# Mutating a minibinder against an Emcibacter Hpt domain

The binder covers a mostly helical patch on an Hpt domain-containing protein from Emcibacter. Tyrosine, leucine and valine side chains give this surface a hydrophobic character, with charged and polar groups among and beside them. Every structure and binding effect described here comes from computation, not experiment.

Target sequence: MTIVDENCLEELAVYLGDQLHEVLEKYISDGDAYVARLRDSLLAGDFKGLADIAHPLKSTSQQIGAGSVAAIAREIEVNARRENDLDYAELIDRLPEQFEQVERFLRDYMARQGTASTSASWPGS

Starting binder: MEEFERLMNGFVENLRKKGFSEEDLKRVYKMLKEFAKEYDDYFGFVEYLGTLFKEALEEKRKRRRKQ

Predicted structure:
Amino acid sequence: MTIVDENCLEELAVYLGDQLHEVLEKYISDGDAYVARLRDSLLAGDFKGLADIAHPLKSTSQQIGAGSVAAIAREIEVNARRENDLDYAELIDRLPEQFEQVERFLRDYMARQGTASTSASWPGS
Amino acid sequence: MEEFERLMNGFVENLRKKGFSEEDLKRVYKMLKEFAKEYDDYFGFVEYLGTLFKEALEEKRKRRRKQ
Repeated sequence: MTIVDENCLEELAVYLGDQLHEVLEKYISDGDAYVARLRDSLLAGDFKGLADIAHPLKSTSQQIGAGSVAAIAREIEVNARRENDLDYAELIDRLPEQFEQVERFLRDYMARQGTASTSASWPGS
Repeated sequence: MEEFERLMNGFVENLRKKGFSEEDLKRVYKMLKEFAKEYDDYFGFVEYLGTLFKEALEEKRKRRRKQ
């Protein structure tokens, strides 16, 4: 099972065009903030905060094909909305490594597309 | 707002490449500008573009099936 579903990225590419890489960079840059906000909500005992932060994380991760992140976010959201007794810290603490793997995959993906499309077109001196 | 504008321009250009008329492109761009004025959710806007794209392709496919 791959960390990112490339079919999702190809769907994004179809309608985003040249802006695909900017969108992926924004996803990468948002990761640390999601983790920090989830931790703050947990420390505050704020179930609504957990759910309200996890929801957009789930949605955006599904959108780019980051299924493992989406699954963790979904588990946090569903349980927090029901105020279930769950080890939220354990789920949240899985996210940094998952984001690192997603970032590595996305940067490799972007480099492969850039190299394939531009390497032959460098002008001579 | 500049990032939304870059998304809108890229989206319209992709529709142009897929054969949508300039009249359709003007209408789409106007819709996107109005939507972006009231919208502050970057990934929500990306999702909106995806939905709009799928609807545009479905409409084009329906026209071909009626032939």

The binder has 67 residues in three helices. On helix 1, Arg6 pairs with target Glu22, and Asn14 hydrogen-bonds to the target backbone. Helix 3 lays Tyr42, Phe43, Val46, Leu49 and Phe53 across the patch.

Each mutant is compared with the reference, the best design so far. Residues belong to the binder unless identified as the target's.

## Glu2Ser, Lys18His and Gly50Val

Gly50, on helix 3, grazes target Tyr15, while Glu2 and Lys18 make no lasting contact. The outcome is a predicted gain, and this mutant becomes the reference.

Val50 rests against target Tyr15, as does Lys54, which also forms a salt bridge with target Glu11. His18 brushes target Val14, while Leu49 leaves target Tyr15 and Phe53 leaves target Val14. Valine plausibly fills space that glycine leaves empty, although its effect is not isolated.

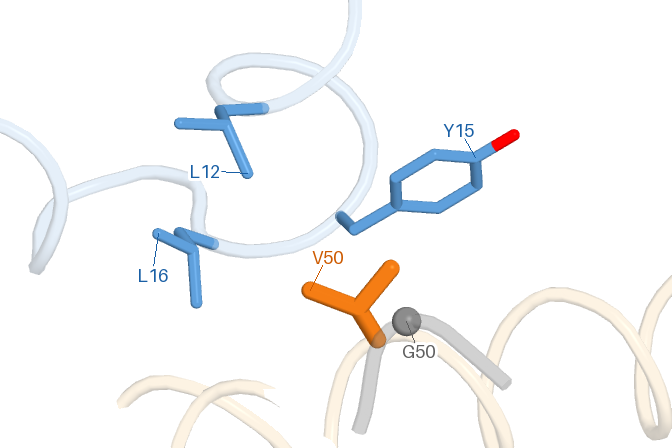
Gly50Val beside target Leu12, Tyr15 and Leu16, with the old residue gray, the new one orange and the target's residues blue. Dashes in these pictures mark polar contacts in a single prediction; a bond that most other predictions lack is treated as absent in the text.

## Val28Ala, Glu47Arg and Val50Leu

Val50 lies against target Tyr15, Glu47 just reaches target Gln63, and Val28 is outside the interface. A predicted loss follows, so the reference stands.

Leu50 reaches target Tyr15 and Leu16, and Arg47 settles against target Gln63, but Asn14 loses its hydrogen bond to the backbone of target Val14. The longer side chains may nudge helix 1 out of position.

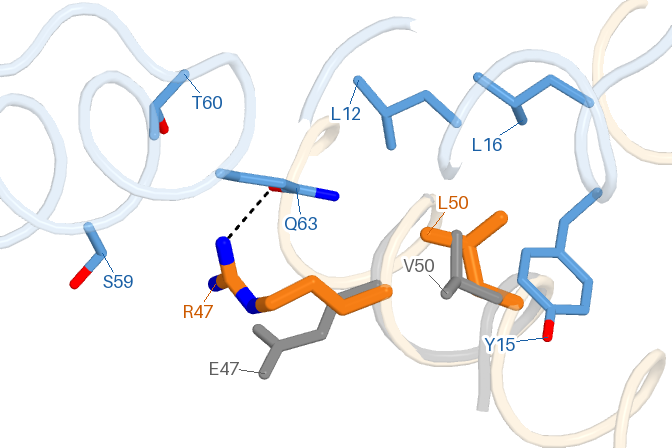
Val50Leu and Glu47Arg near target Tyr15, Leu16, Ser59 and Gln63.

## Met1Pro, Ser21Thr, Glu47Lys and Leu57Met

Met1 and Ser21 sit in loops without lasting contacts; Glu47 grazes target Gln63, and Leu57 grazes target Tyr15. Together the mutations bring a predicted gain, and all four are kept.

Lys47 still only brushes target Gln63, and the others hold no contact. The contacts do not explain the improvement.

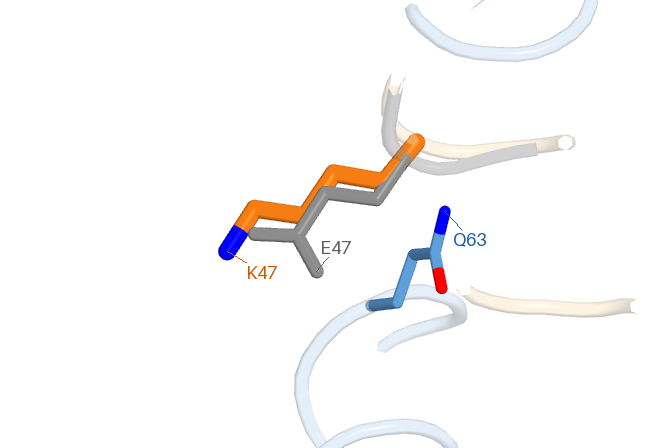
Glu47Lys beside target Gln63.

## Phe43Tyr, Met57Arg and Arg64Tyr

Phe43 nestles among target Val23, Lys26, Tyr27 and Thr60, whereas Met57 and Arg64 have no regular partner. The predicted loss is large, and the mutant is discarded.

Tyr43 hydrogen-bonds to target Asp30 and the backbone of target Lys26 and Tyr27, but leaves target Val23. Arg57 skims target Val14 and Tyr15. A hydroxyl must shed water to enter an interface, and the new bonds may not repay that cost and the lost packing.

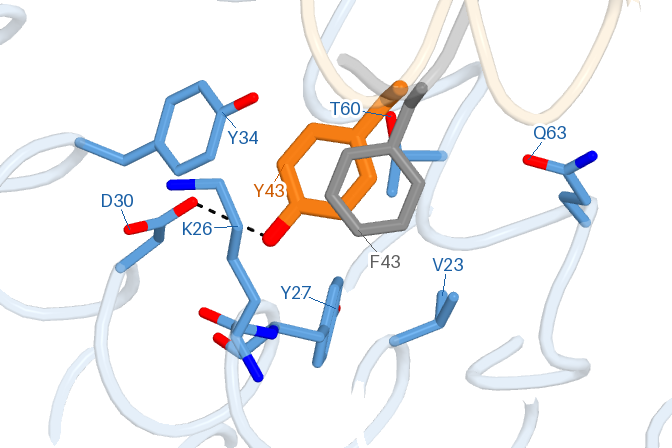
Phe43Tyr among target Val23, Lys26, Tyr27, Asp30 and Thr60.

## Phe11Tyr, Phe43Ala and Val46Ile

Phe43 occupies its pocket, Val46 meets target Leu16 and Val23, and Phe11 has no lasting contact. This combination gives a large predicted loss and is dropped.

No reliable bound structure emerges. Removing the ring at position 43 probably leaves a cavity, and isoleucine may crowd the neighboring site.

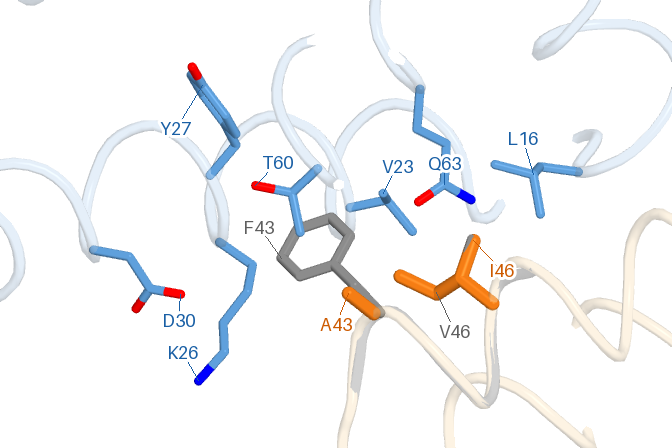
Phe43Ala and Val46Ile, overlaid on the reference pose, near target Leu16, Val23 and Tyr27.

## Glu58Lys

Glu58 lies on helix 3, clear of the target. Predicted binding is essentially unchanged, and the reference keeps glutamate.

Lys58 finds no partner either, which probably explains why reversing the charge matters so little.

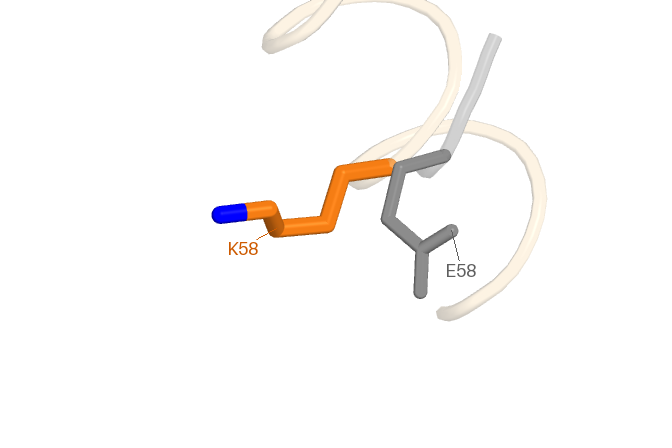
Glu58Lys, with no target residue close enough to draw.

## His18Asn, Leu32Ala and Thr51Pro

These residues, one on each helix, have no consistent target contact in the reference. The result is a large predicted loss, and the reference is retained.

The binder cannot be placed with confidence. Proline lacks the backbone hydrogen that a helix needs, so Pro51 may distort helix 3 right beside Val50.

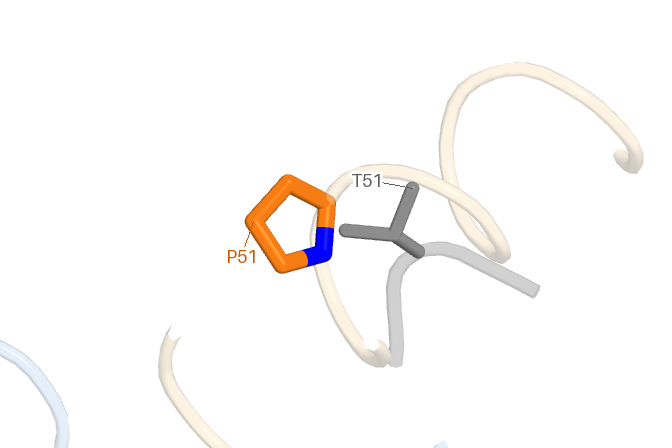
Thr51Pro, with no target residue in drawing range.

## Arg6Ala, Lys17Arg, Tyr42Leu and Phe43Met

Arg6 and Lys17 form salt bridges with target Glu22 and Asp18, respectively. Tyr42 and Phe43 both cover target Val23 and Lys26. A large predicted loss rules this mutant out.

Its bound position is uncertain. Alanine cannot keep a salt bridge, and leucine and methionine probably replace two flat rings poorly, despite being hydrophobic.

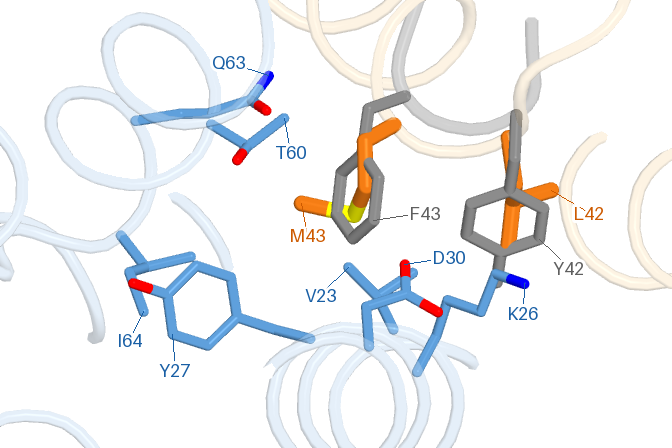
Phe43Met and Tyr42Leu near target Val23, Lys26, Tyr27 and Thr60.

## Leu7Gln, Phe43Val, Lys47Ser and Phe53Ile

Phe43 fills its pocket and Phe53 leans on target Tyr15. Leu7 lightly touches target Gln19 and Val23, as Lys47 does target Gln63. The mutant suffers a large predicted loss and is set aside.

There is no dependable complex to inspect. Valine and isoleucine likely lack the reach of the phenylalanines, and their branching near the backbone is awkward in a helix.

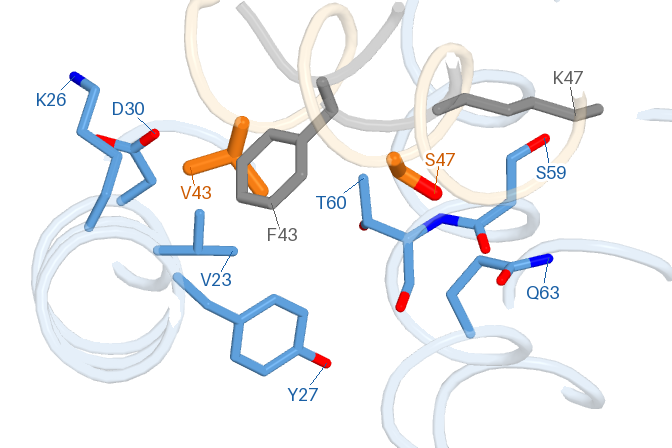
Phe43Val and Lys47Ser near target Val23, Tyr27, Ser59 and Gln63.

## Lys17Pro, Val46Gly and Phe53Gly

Lys17 pairs with target Asp18, Val46 covers target Leu16 and Val23, and Phe53 meets target Tyr15. Replacing them causes a large predicted loss, leaving the reference in place.

No convincing binding arrangement is found. The glycines remove hydrophobic surface, the proline removes a charge, and all three may weaken their helices.

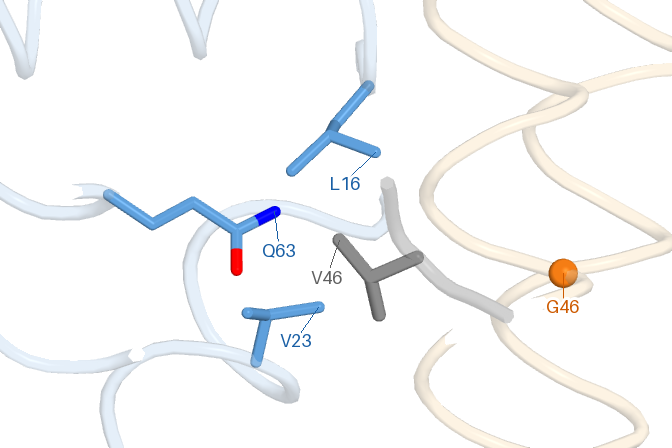
Val46Gly, overlaid on the reference pose, beside target Leu16, Val23 and Gln63.

## Phe43Tyr, Val50Ala and Phe53Asn

Val50 and Phe53 share target Tyr15, while Phe43 sits by target Val23 and Tyr27. The predicted loss is severe, and nothing is carried forward.

The complex is too uncertain to assign contacts. Small alanine and polar asparagine probably cover target Tyr15 poorly, adding to any cost of the hydroxyl at position 43.

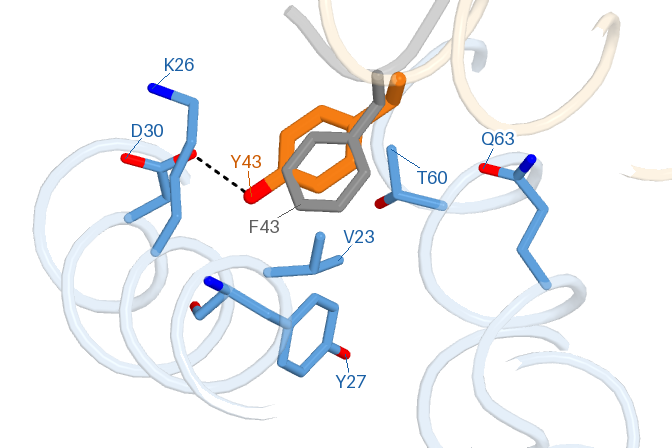
Phe43Tyr with target Val23, Lys26, Tyr27 and Asp30.

## Glu3Arg, Phe43Tyr and Val46Gly

Glu3 forms a salt bridge with target Lys26, and Phe43 and Val46 both press on target Val23. The set is rejected after a large predicted loss.

Without a trustworthy bound structure, only chemistry offers a reason. Arg3 would face a like charge, and Gly46 would open a gap next to the altered ring.

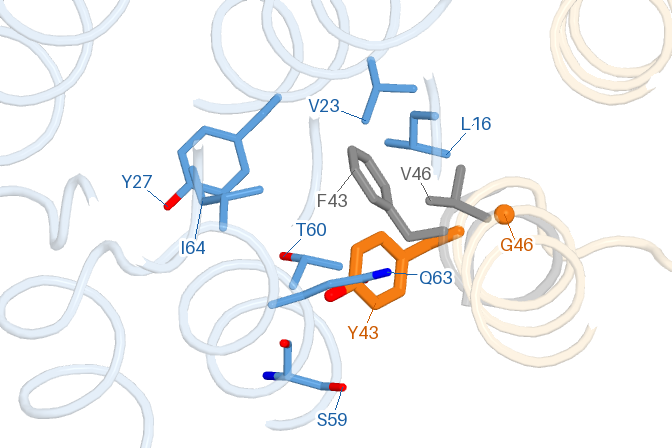
Phe43Tyr and Val46Gly, overlaid on the reference pose, near target Leu16, Val23, Tyr27 and Thr60.

## Arg6Met, His18Ile, Val46Ala and Lys54Gln

Arg6 engages target Gln19 and Glu22, Val46 meets target Leu16 and Val23, and Lys54 lies along target Tyr15. His18 has no regular partner. A large predicted loss results, so the reference holds.

The binding geometry is unresolved. Methionine cannot pair with a carboxylate, and alanine offers less surface than valine, so both charge pairing and packing may suffer.

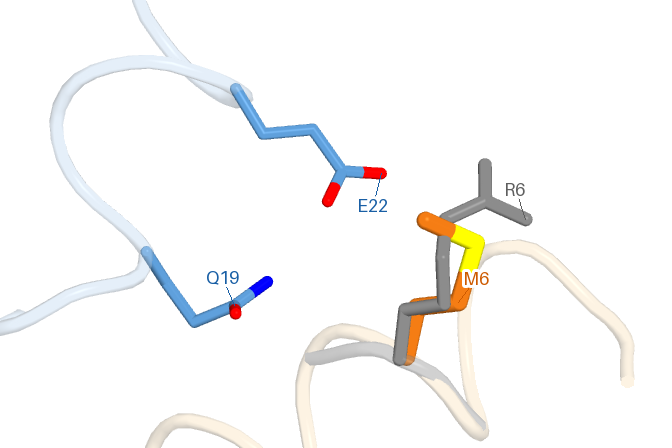
Arg6Met, overlaid on the reference pose, beside target Gln19 and Glu22.

## Tyr29Leu

Tyr29 sits on helix 2, outside the interface. The prediction shows neither a clear gain nor a loss, and tyrosine stays.

Leu29 also remains clear of the target, suggesting that the interface does not depend on a ring here.

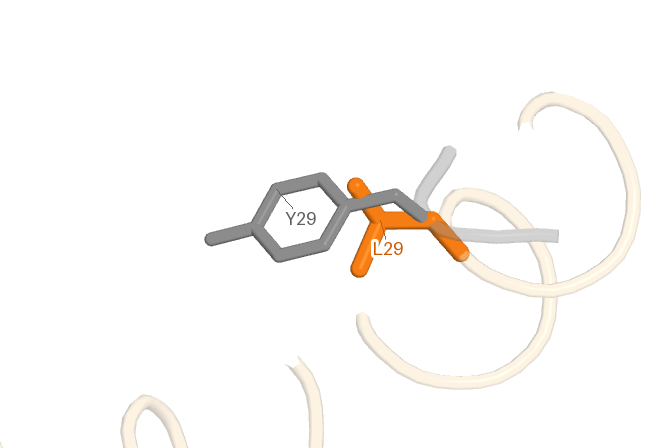
Tyr29Leu, with no target residue near enough to show.

## Lys26Glu, Phe45Leu and Ala56Leu

The binder's own Lys26, on helix 2, makes no sustained target contact, nor do Phe45 and Ala56 on helix 3. A predicted gain makes this mutant the new reference.

The new residues also stay off the target, but contacts appear elsewhere: Asn14 meets target Gly17, Leu49 meets target Leu16, and Phe43 gains a backbone hydrogen bond with target Gln63. The mutations may adjust how the helices sit together, though their separate contributions are unknown.

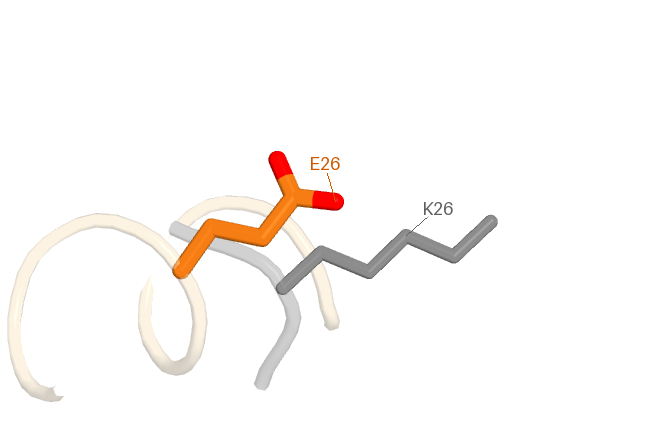
Binder Lys26Glu, with no target residue in drawing range.

## Leu7Phe, Phe43Tyr and Val50Ile

Leu7 skims target Leu16, Gln19 and Val23, Phe43 holds its pocket, and Val50 rests on target Tyr15. Enlarging all three yields a large predicted loss, and none is kept.

Phe7 spreads over target Gln19, Glu22 and Val23, and Ile50 reaches target Leu12, Tyr15 and Gln63. Tyr43 again bonds to target Asp30 but stops packing against target Val23 and Tyr27. Glu3 loses its salt bridge and approaches the like charge of target Glu22. The added bulk seems to displace interactions worth more than those it creates.

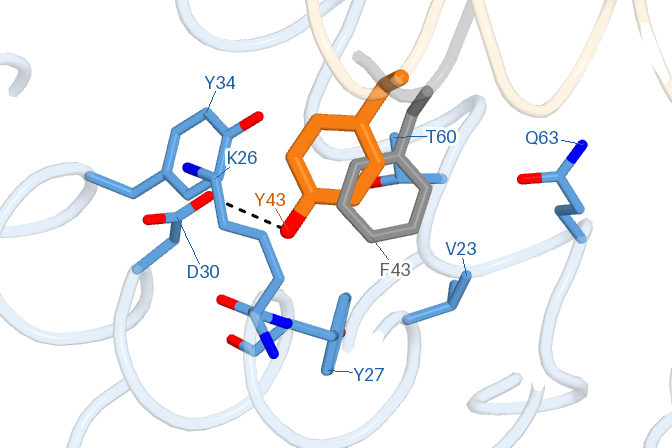
Phe43Tyr beside target Val23, Tyr27, Asp30 and Thr60.

## Leu32Ala

Leu32, on helix 2, has no lasting contact with the target. Shortening it produces a predicted gain, and Ala32 joins the reference.

Ala32 makes no contact itself. Phe11 now meets target Tyr15, while Phe43 loses its bond to target Gln63, Leu49 leaves target Leu16, and Phe53 leaves target Val14. A smaller side chain may let the helices settle differently. The result also points to Thr51Pro or His18Asn as the problem in the earlier mutant containing Leu32Ala, although the reference has since changed.

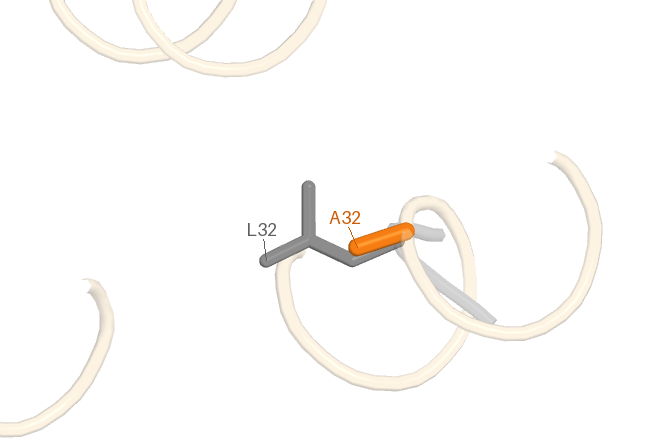
Leu32Ala, with no target residue close enough to appear.

## Glu3Asn, Lys47Glu, Phe53Leu and Lys54Arg

Glu3 pairs with target Lys26, Lys47 now hydrogen-bonds to target Ser59, and Phe53 and Lys54 lie against target Tyr15. The mutant shows a large predicted loss and is not adopted.

Asn3 has no partner, Glu47 only brushes target Gln63, and Arg6, Phe11 and Asn14 each lose packing. Leu53 and Arg54 still touch target Tyr15. New contacts from Arg54 to target Glu11, and from Leu53 and His18 to target Trp122, apparently cannot offset a looser helix 1.

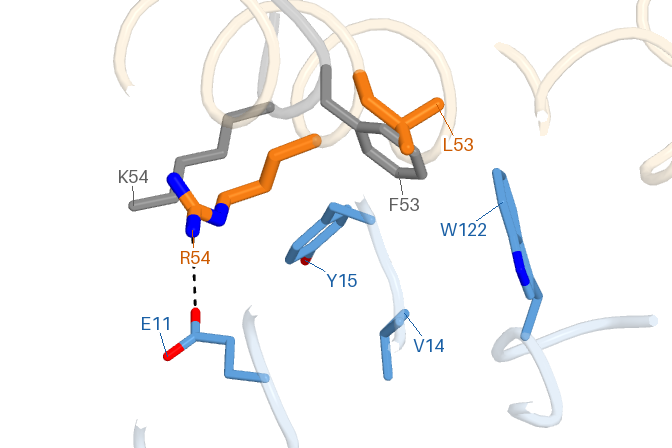
Lys54Arg and Phe53Leu near target Glu11, Val14, Tyr15 and Trp122.

## Leu7Val, Gly10Pro and Met57Phe

All three contacts are light: Leu7 with target Leu16, Gln19 and Val23, Gly10 with target Gln19, and Met57 with target Tyr15. The outcome is a large predicted loss, so the reference remains.

Val7 and Pro10 engage target Gln19, while Phe57 holds no contact. Glu3 loses its salt bridge, Arg6 loses packing, and Phe11 trades target Tyr15 for target Leu16. Proline probably distorts helix 1, which carries these three side chains.

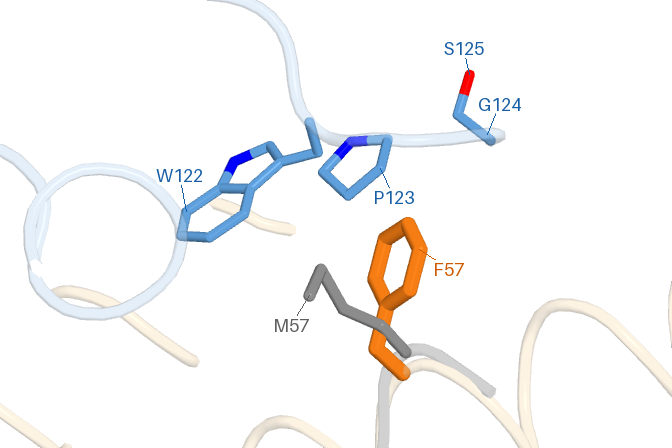
Met57Phe near target Trp122, Pro123, Gly124 and Ser125, with the reference binder overlaid on the mutant's pose.

## The final design and what the target wants

The best design is the reference established by the single mutation Leu32Ala: PSEFERLMNGFVENLRKHGFTEEDLERVYKMAKEFAKEYDDYFGLVKYLVTLFKELMEEKRKRRRKQ

It also carries Met1Pro, Glu2Ser, Lys18His, Ser21Thr, Lys26Glu, Phe45Leu, Glu47Lys, Gly50Val, Ala56Leu and Leu57Met. Its predicted gain over the start is large, and its interface is modelled with confidence.

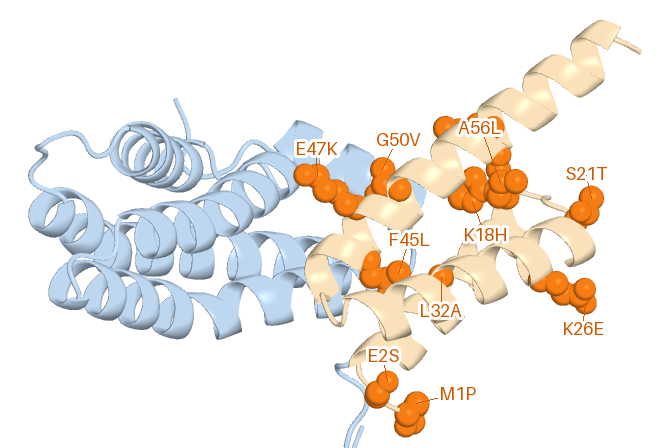
The final complex, with the target pale blue, the binder pale orange and side chains that differ from the start as orange spheres.

The predictions favor a hydrophobic face on helix 3. Phe43 sits among target Val23, Lys26, Tyr27 and Thr60, supported by aromatic Tyr42 and by Val46 against target Leu16 and Val23. Every mutant altering position 43 or 46 shows a large predicted loss, although each carries other mutations too. Target Tyr15 is best surrounded by compact Val50, the rings of Phe11 and Phe53, and the long side chain of Lys54.

Around this core, the predictions favor complementary polar groups. Glu3, Arg6 and Lys17 pair with target Lys26, Glu22 and Asp18, respectively. Asn14 bonds to the backbone of target Val14 and Tyr15, and Lys47 to target Ser59.

They disfavor combinations that add a hydroxyl at position 43, shrink or crowd the hydrophobic face, remove the helix 1 salt bridges, or put proline in a contacting helix. Extra contacts alone do not ensure a predicted gain, and positions outside the interface, such as 32, can provide one.